Redesigning a nanobody against a Roadblock/LAMTOR2 domain protein

The target, a Roadblock/LAMTOR2 domain-containing protein from Desulfuromonas: MAKVSDFTKKLTALPGVGGYLLSQQGGNILAHNLQDPSYYRQWMEELLQQGAKANSTLGQHQEFRGVSLAVNDERMLLLFPVRQYSLLVVQEVQVGNEQLFQDISALIQDTVDNNN

The starting nanobody: QVQLVESGGGLVQAGGSLRLSCAVSGRTSSISAVGWFRQAPGKEREFVATIDTLFDVTLYADSVKGRFTISRDTAKNMVFLQMNSLKIEDTALYYCAVVGNSPGVNNNRQEDYDYWGQGTQVTVSS

Folding the sequences together gives this model.
Amino acid sequence: MAKVSDFTKKLTALPGVGGYLLSQQGGNILAHNLQDPSYYRQWMEELLQQGAKANSTLGQHQEFRGVSLAVNDERMLLLFPVRQYSLLVVQEVQVGNEQLFQDISALIQDTVDNNN
Amino acid sequence: QVQLVESGGGLVQAGGSLRLSCAVSGRTSSISAVGWFRQAPGKEREFVATIDTLFDVTLYADSVKGRFTISRDTAKNMVFLQMNSLKIEDTALYYCAVVGNSPGVNNNRQEDYDYWGQGTQVTVSS
């Protein structure tokens, strides 16, 4: 799938991306560079769903873009909806997390714009 | 809000090939996938193939894998179904359909699709 590979090459070129998992909601894993990707799939989709619900209740002035989780001192997880797909990124904490979140959001929007 | 027009159906001998086209118009920016379904006389409508609009990920019914290919031309808002090695069992009315803003898991069920074309007849003779 050339379009998936194009997206993941751009994603992994962003500073601070330590790992990723791209999957269909409730379906197949499209691409990843993690040791155990199936471990993450179900709960990442659930967390995205809960984040979207929280946004509709608390932050209805803006569109839901994703969820940021501080796992420990050295690991943060970023989760994004990409239409019917879900994207998980493992971020290295030493990189500014707000900037990486914005960079990934911009990449997602560019991909959506160019492919439709 | 979305209009679908199928074309390319007809009569073809078994073992032959046929290419179906689906012209998609209207509010195409909210379409997340385009699929083909078919209905033979006396049978329920069944899934054939789907392609999503973000990554062009495809899925095929087992009965057509290796023989049918779905593709799209984004510039023309066209989706195609190339049907090779046709069998008499492929005889059916073929429908193009689109998934709108609420995509399903694999987009292989009728209920995942919001807008439907009128269908184009494919008849495979011995």

Residues are numbered sequentially along each chain, without an antibody numbering scheme. All structures and binding outcomes here were computed, not measured.

The site combined the target's N-terminal helix, its C-terminal end, and a loop carrying R83 and Q84 beside the strand residue Y85. The nanobody's CDR2 supplied most of the starting contacts, while CDR1 reached the target's last residue, N116. All substitutions were in the binder.

The first mutant combined L54M and D56N in CDR2. L54 had rested against target V82, R83, Y85, T111 and V112, and D56 had formed a salt bridge with target K3. The predicted consequence for complex formation was a large loss. No reliable binding arrangement emerged. Asparagine lacks the charge and methionine lacks leucine's branched shape, so either could have contributed.

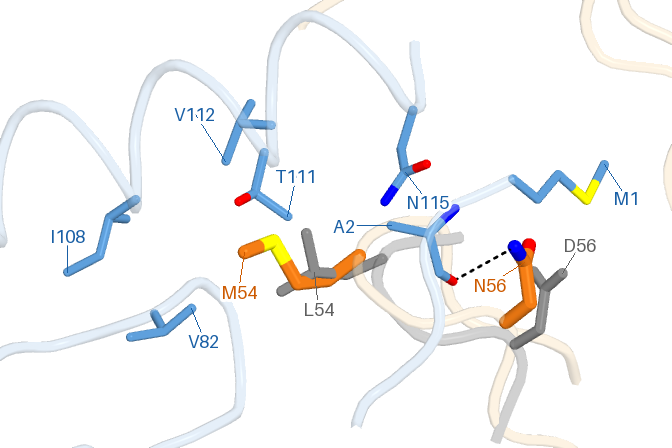
L54M and D56N near target V82, T111, V112 and N115, with old side chains gray, new ones orange and target residues blue. Dashes in these pictures mark polar contacts in a single prediction; the text follows the consensus of the predictions, so the two can differ.

The next mutant made S29T and D56S in the starting design. S29 had shared a backbone hydrogen bond with target N116, and D56 had paired with target K3. Predicted affinity turned out lower. Both new residues only grazed those partners, and binder L54 lost its hydrogen bond to target N115. A short, neutral serine cannot form the salt bridge, which may explain part of the decline.

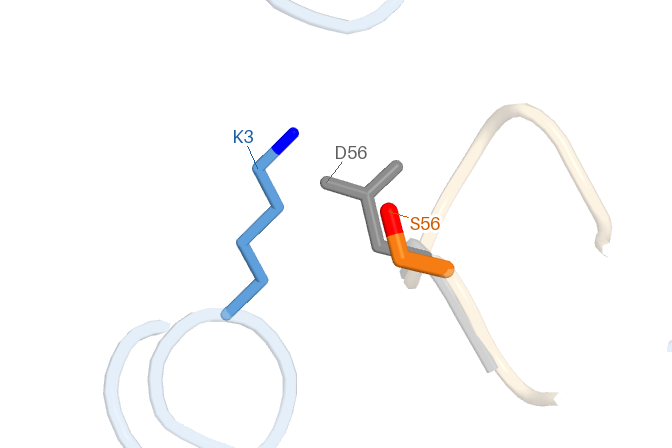
D56S beside target K3.

D56E altered the same partner of target K3, together with P103T in CDR3, where the proline had brushed target Q84. In this variant, the binder's modelled hold was essentially unchanged. E56 preserved the salt bridge, and T103 found no lasting partner. Either acid apparently could reach the lysine, and the starting design was retained.

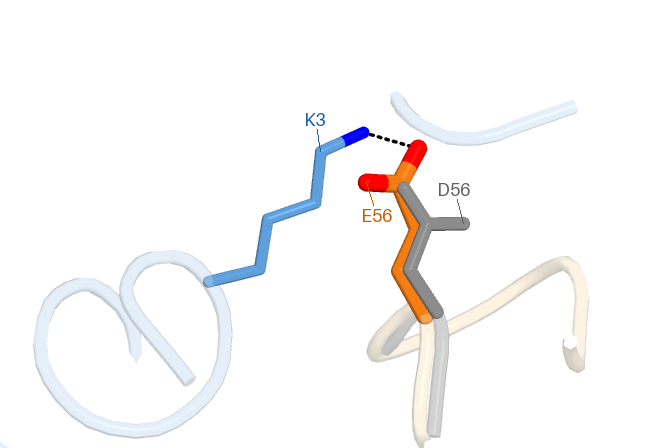
D56E beside target K3.

S32A in CDR1 was then combined with S102R, P103Y and V105P in CDR3. S32 had grazed target R83 and Q84, P103 had brushed Q84, and V105 had skimmed target Q24 through G27. S102 had lacked a regular contact. The predicted result was a gain in binding. Y103 lay against target L48, Q49, P81, Y85 and S86, hydrogen bonding to S86 and to the backbone of R83. R102 made a backbone bond with target Q84, P105 leaned on Q84, and A32 remained peripheral. Tyrosine offers both a broad ring and a hydroxyl, a plausible advantage here, although its contribution was not isolated. This became the best design so far.

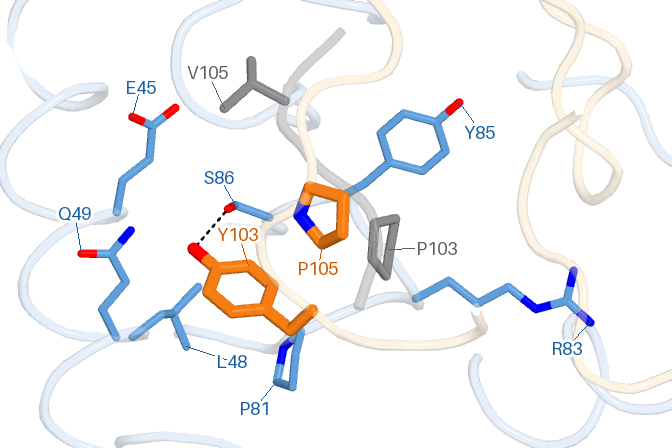
P103Y and V105P with target L48, Q49, P81, R83, Y85 and S86, the old binder superimposed on the new pose.

To this design were added I31V and N101D. I31 had made glancing contact with target R83, and N101 had rested against it. Computed affinity came out higher. D101 formed a salt bridge with R83, while V31 stayed at the margin and binder T28, S29 and T53 gained hydrogen bonds to target N116. Placing an acid beside the arginine probably helped. Both substitutions were carried forward into the best design so far.

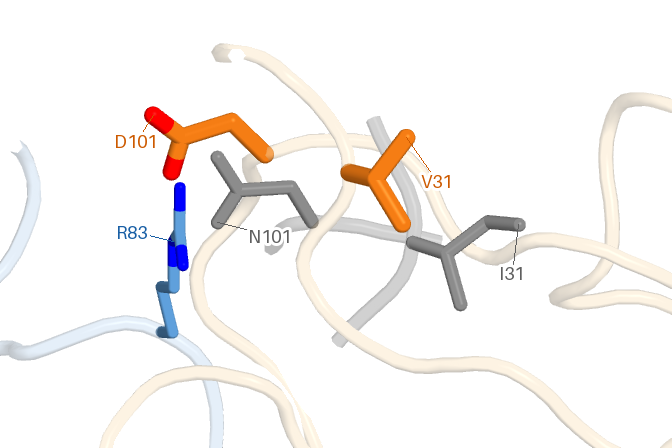
N101D and I31V beside target R83.

F55V and G104H came next. F55 had nestled among target K3, V4, F7, L22 and Y85, and G104 had made backbone hydrogen bonds with target Q25 and R83. The binder's predicted hold was much weaker, and no dependable complex was obtained. Valine would fill less of the largely hydrophobic patch, and histidine might crowd a close approach between backbones.

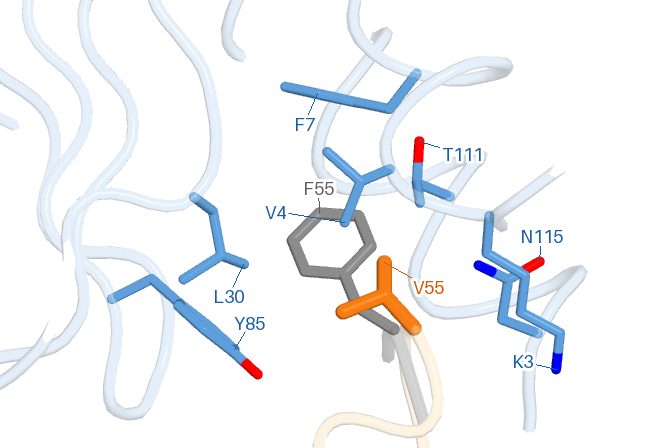
F55V superimposed on the earlier pose, among target K3, V4, F7, L30 and Y85.

Another mutant paired A32V, at a contact with target R83, with D56E, at the salt bridge to target K3. The computed effect on complex formation was a loss. Both contacts survived, but binder D101 lost its salt bridge to R83. Since glutamate 56 had been tolerated earlier, the bulkier valine was the likelier cause, perhaps by disturbing the arginine.

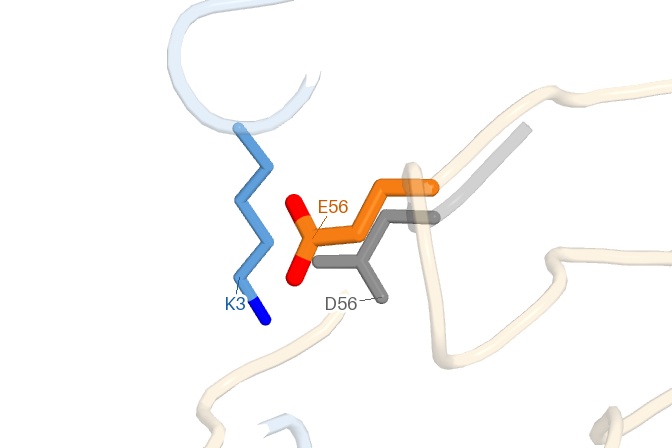
D56E and its neighbour, target K3.

D101P and Y103P replaced the acid paired with target R83 and the tyrosine touching target Q25, L48, Q49, P81 and S86. Affinity was predicted to fall. P101 had no persistent partner, P103 lay against target Q84 instead, and binder G104 lost both backbone bonds. The prolines removed a charge and an aromatic ring, and may also have bent CDR3 differently.

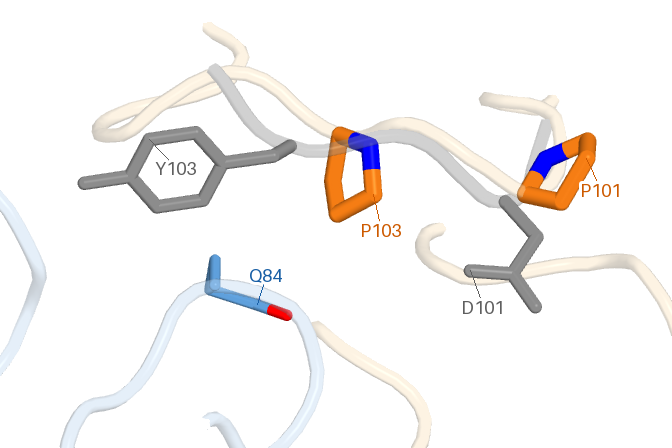
Y103P and D101P near target Q84, the old binder superimposed on the new pose.

S29R, D56L, D101E and G104D were tested together. S29 had bonded to target N116, the two aspartates to target K3 and R83, and G104 to target Q25 and R83. The modelled hold on the target was weaker. R29 made backbone bonds with R83 and N116, but L56 touched K3 without a salt bridge, and E101 and D104 had no stable contacts. Keeping a negative charge at 101 was thus insufficient in this combination, possibly because reach or loop shape also mattered.

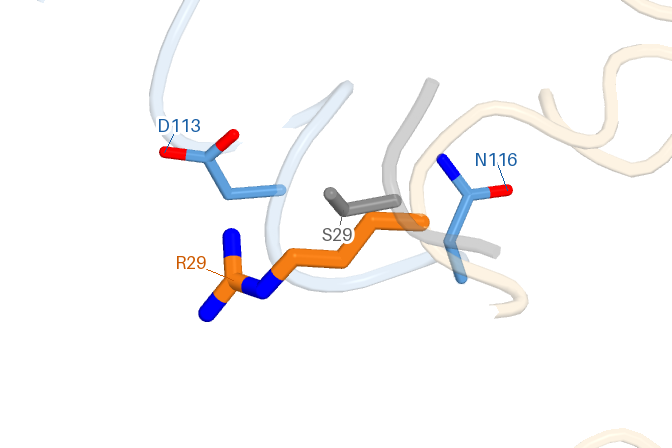
S29R near target D113 and N116.

The following mutant carried F55K, D56E, V57N and Y103S. F55 had occupied the patch around target F7, D56 had paired with target K3, V57 had touched target L30 and Y85, and Y103 had lain by target L48 and P81. The prediction for complex formation was a severe loss, with no credible docked structure. Removing both rings and putting a positive charge near K3 probably suited these surfaces poorly.

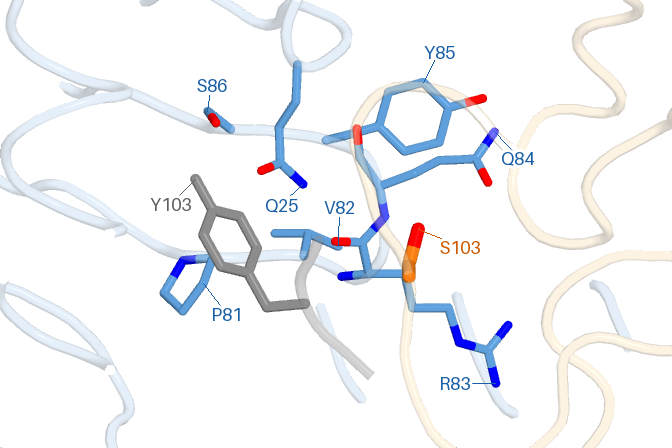
Y103S superimposed on the earlier pose, near target Q25, P81, Y85 and S86.

L54Y and F55L changed adjacent CDR2 residues. L54 had contacted target Y85, T111 and V112, and F55 the patch around target V4, F7 and L22. Predicted affinity turned out far lower. The binder had no well-defined placement. Both replacements offer nonpolar surface, which suggests that size and shape counted as well as hydrophobicity.

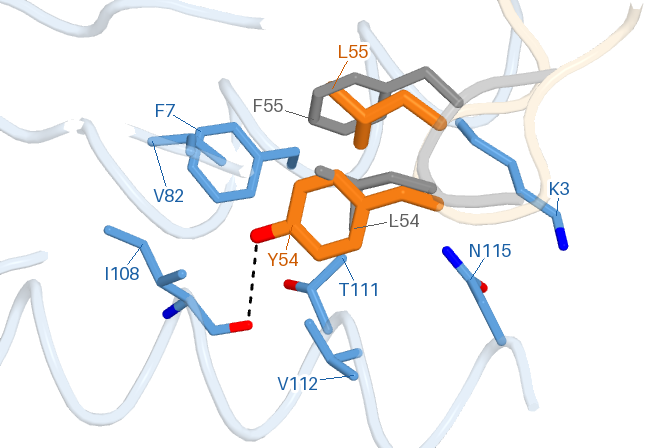
L54Y and F55L near target K3, F7, V82, T111 and V112.

T53E was paired with G104P. T53 had hydrogen bonded to target R83 and N116, and G104 to target Q25 and R83. In this variant, the computed hold was much weaker. E53 merely skimmed target N115 and N116, P104 brushed target Q84, and binder T28 and S29 lost their bonds to N116. Glutamate may have been too long for this polar cluster, while proline has no backbone NH to donate.

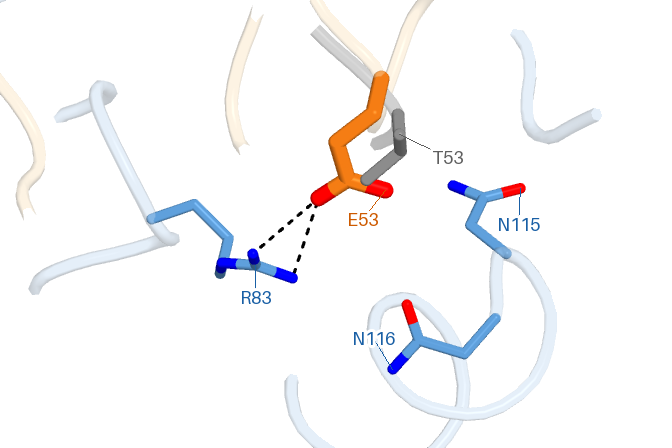
T53E with target R83, N115 and N116.

V31T and T53Q altered a valine that had grazed target R83 and N116 and the threonine bonded to both. The expected consequence for binding was a loss. T31 and Q53 made only faint contacts, and the bonds from binder T28 and S29 to N116 vanished again. Seeing this with both glutamate and glutamine suggested that position 53 needed a short side chain.

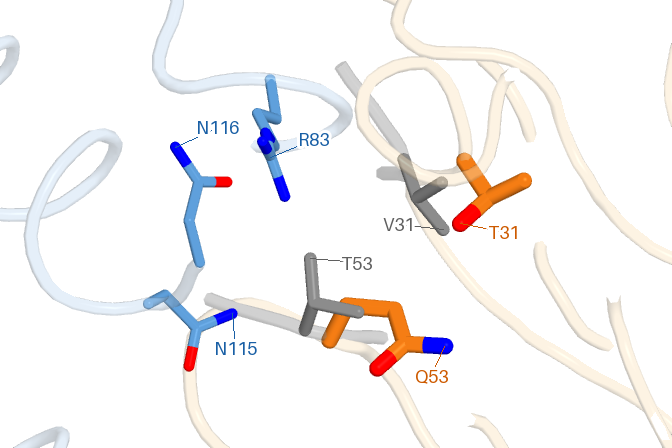
T53Q and V31T with target R83, N115 and N116.

F55M, V57I, G104K and P105A followed. F55 and V57 had covered the surface around target F7, L30 and Y85, G104 had bonded to target Q25 and R83, and P105 had brushed Q25. Modelled affinity dropped sharply, and no trustworthy complex formed. Methionine lacks a flat ring and lysine needs far more room than glycine, but the individual effects could not be separated.

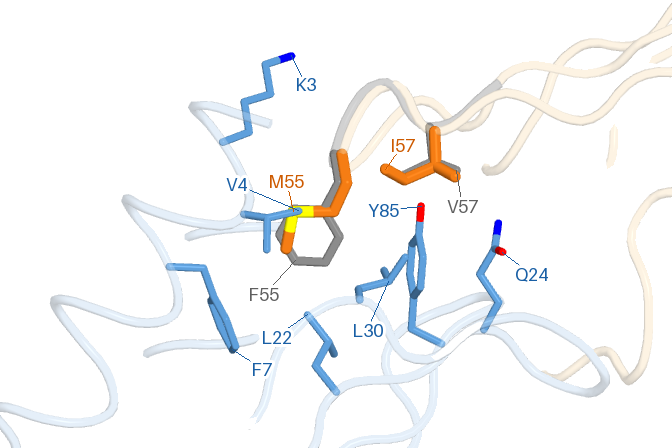
F55M and V57I near target V4, F7, L22, L30 and Y85.

N107T and N108P changed CDR3 residues that had made no consistent contact with the target. The binder's predicted hold was much stronger. The new residues also stayed clear of the target, but binder V31 gained backbone bonds with target R83 and N116, and A32 gained one with target Q84. Direct contacts did not explain the result; proline may have steadied the loop in a favorable shape. This became the best design so far.

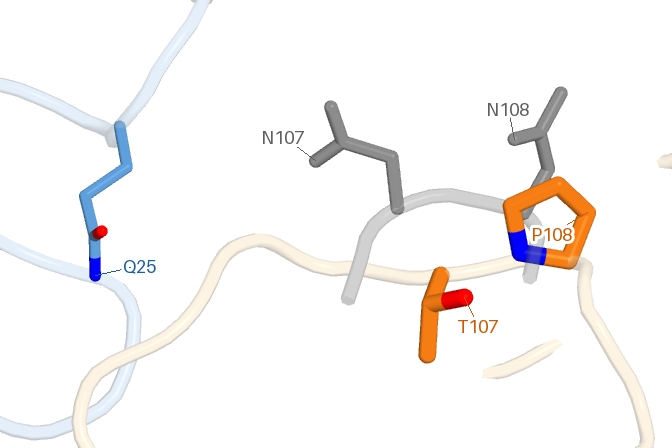
N107T and N108P, shown with target Q25.

That design then received V31I, L54H, F55H and Y103E. V31 had made backbone bonds with target R83 and N116, while L54, F55 and Y103 had lain against the surfaces around target V112, F7 and L48, respectively. The predicted effect on complex formation was a large loss, leaving no convincing bound structure. Polar histidines and a charged glutamate were probably poor partners for these largely nonpolar surfaces.

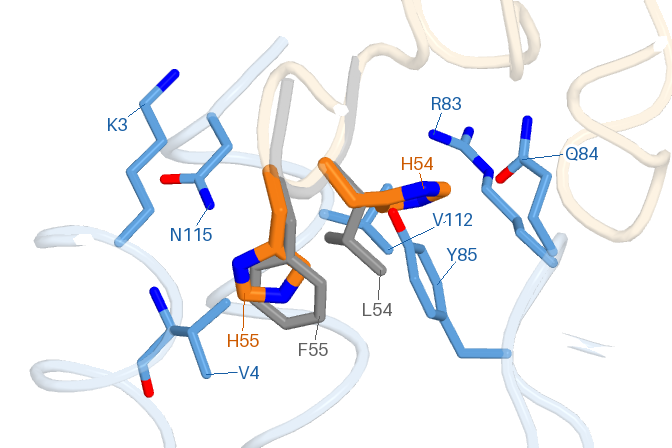
F55H and L54H superimposed on the earlier pose, near target K3, V4, Y85, V112 and N115.

The best design overall carried I31V, S32A, N101D, S102R, P103Y, V105P, N107T and N108P. It was predicted to bind far better than the starting nanobody, with a confidently modelled interface.

Its sequence: QVQLVESGGGLVQAGGSLRLSCAVSGRTSSVAAVGWFRQAPGKEREFVATIDTLFDVTLYADSVKGRFTISRDTAKNMVFLQMNSLKIEDTALYYCAVVGDRYGPNTPRQEDYDYWGQGTQVTVSS

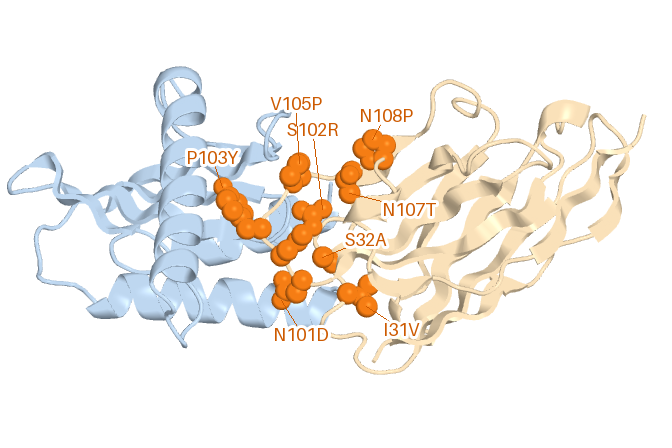
The final complex, with the target pale blue, the binder pale orange and side chains that differ from the start as orange spheres.

For this target, the predictions favor a hydrophobic CDR2 core, with binder L54 against target Y85, T111 and V112, and F55 against target V4, F7 and L22. Every mutant altering either position lost its defined binding arrangement, although neither was changed alone. They also favor an acid at binder position 56 for target K3, aspartate at 101 for target R83, and tyrosine at 103 for the surface around target L48, P81 and S86.

Compact residues, binder A32, T53 and G104, appeared to suit the close approach to the target's R83 loop, and T107 with P108 seemed to help indirectly. The predictions argue against enlarging those compact residues, removing either acid, or reshaping the hydrophobic core and making it polar.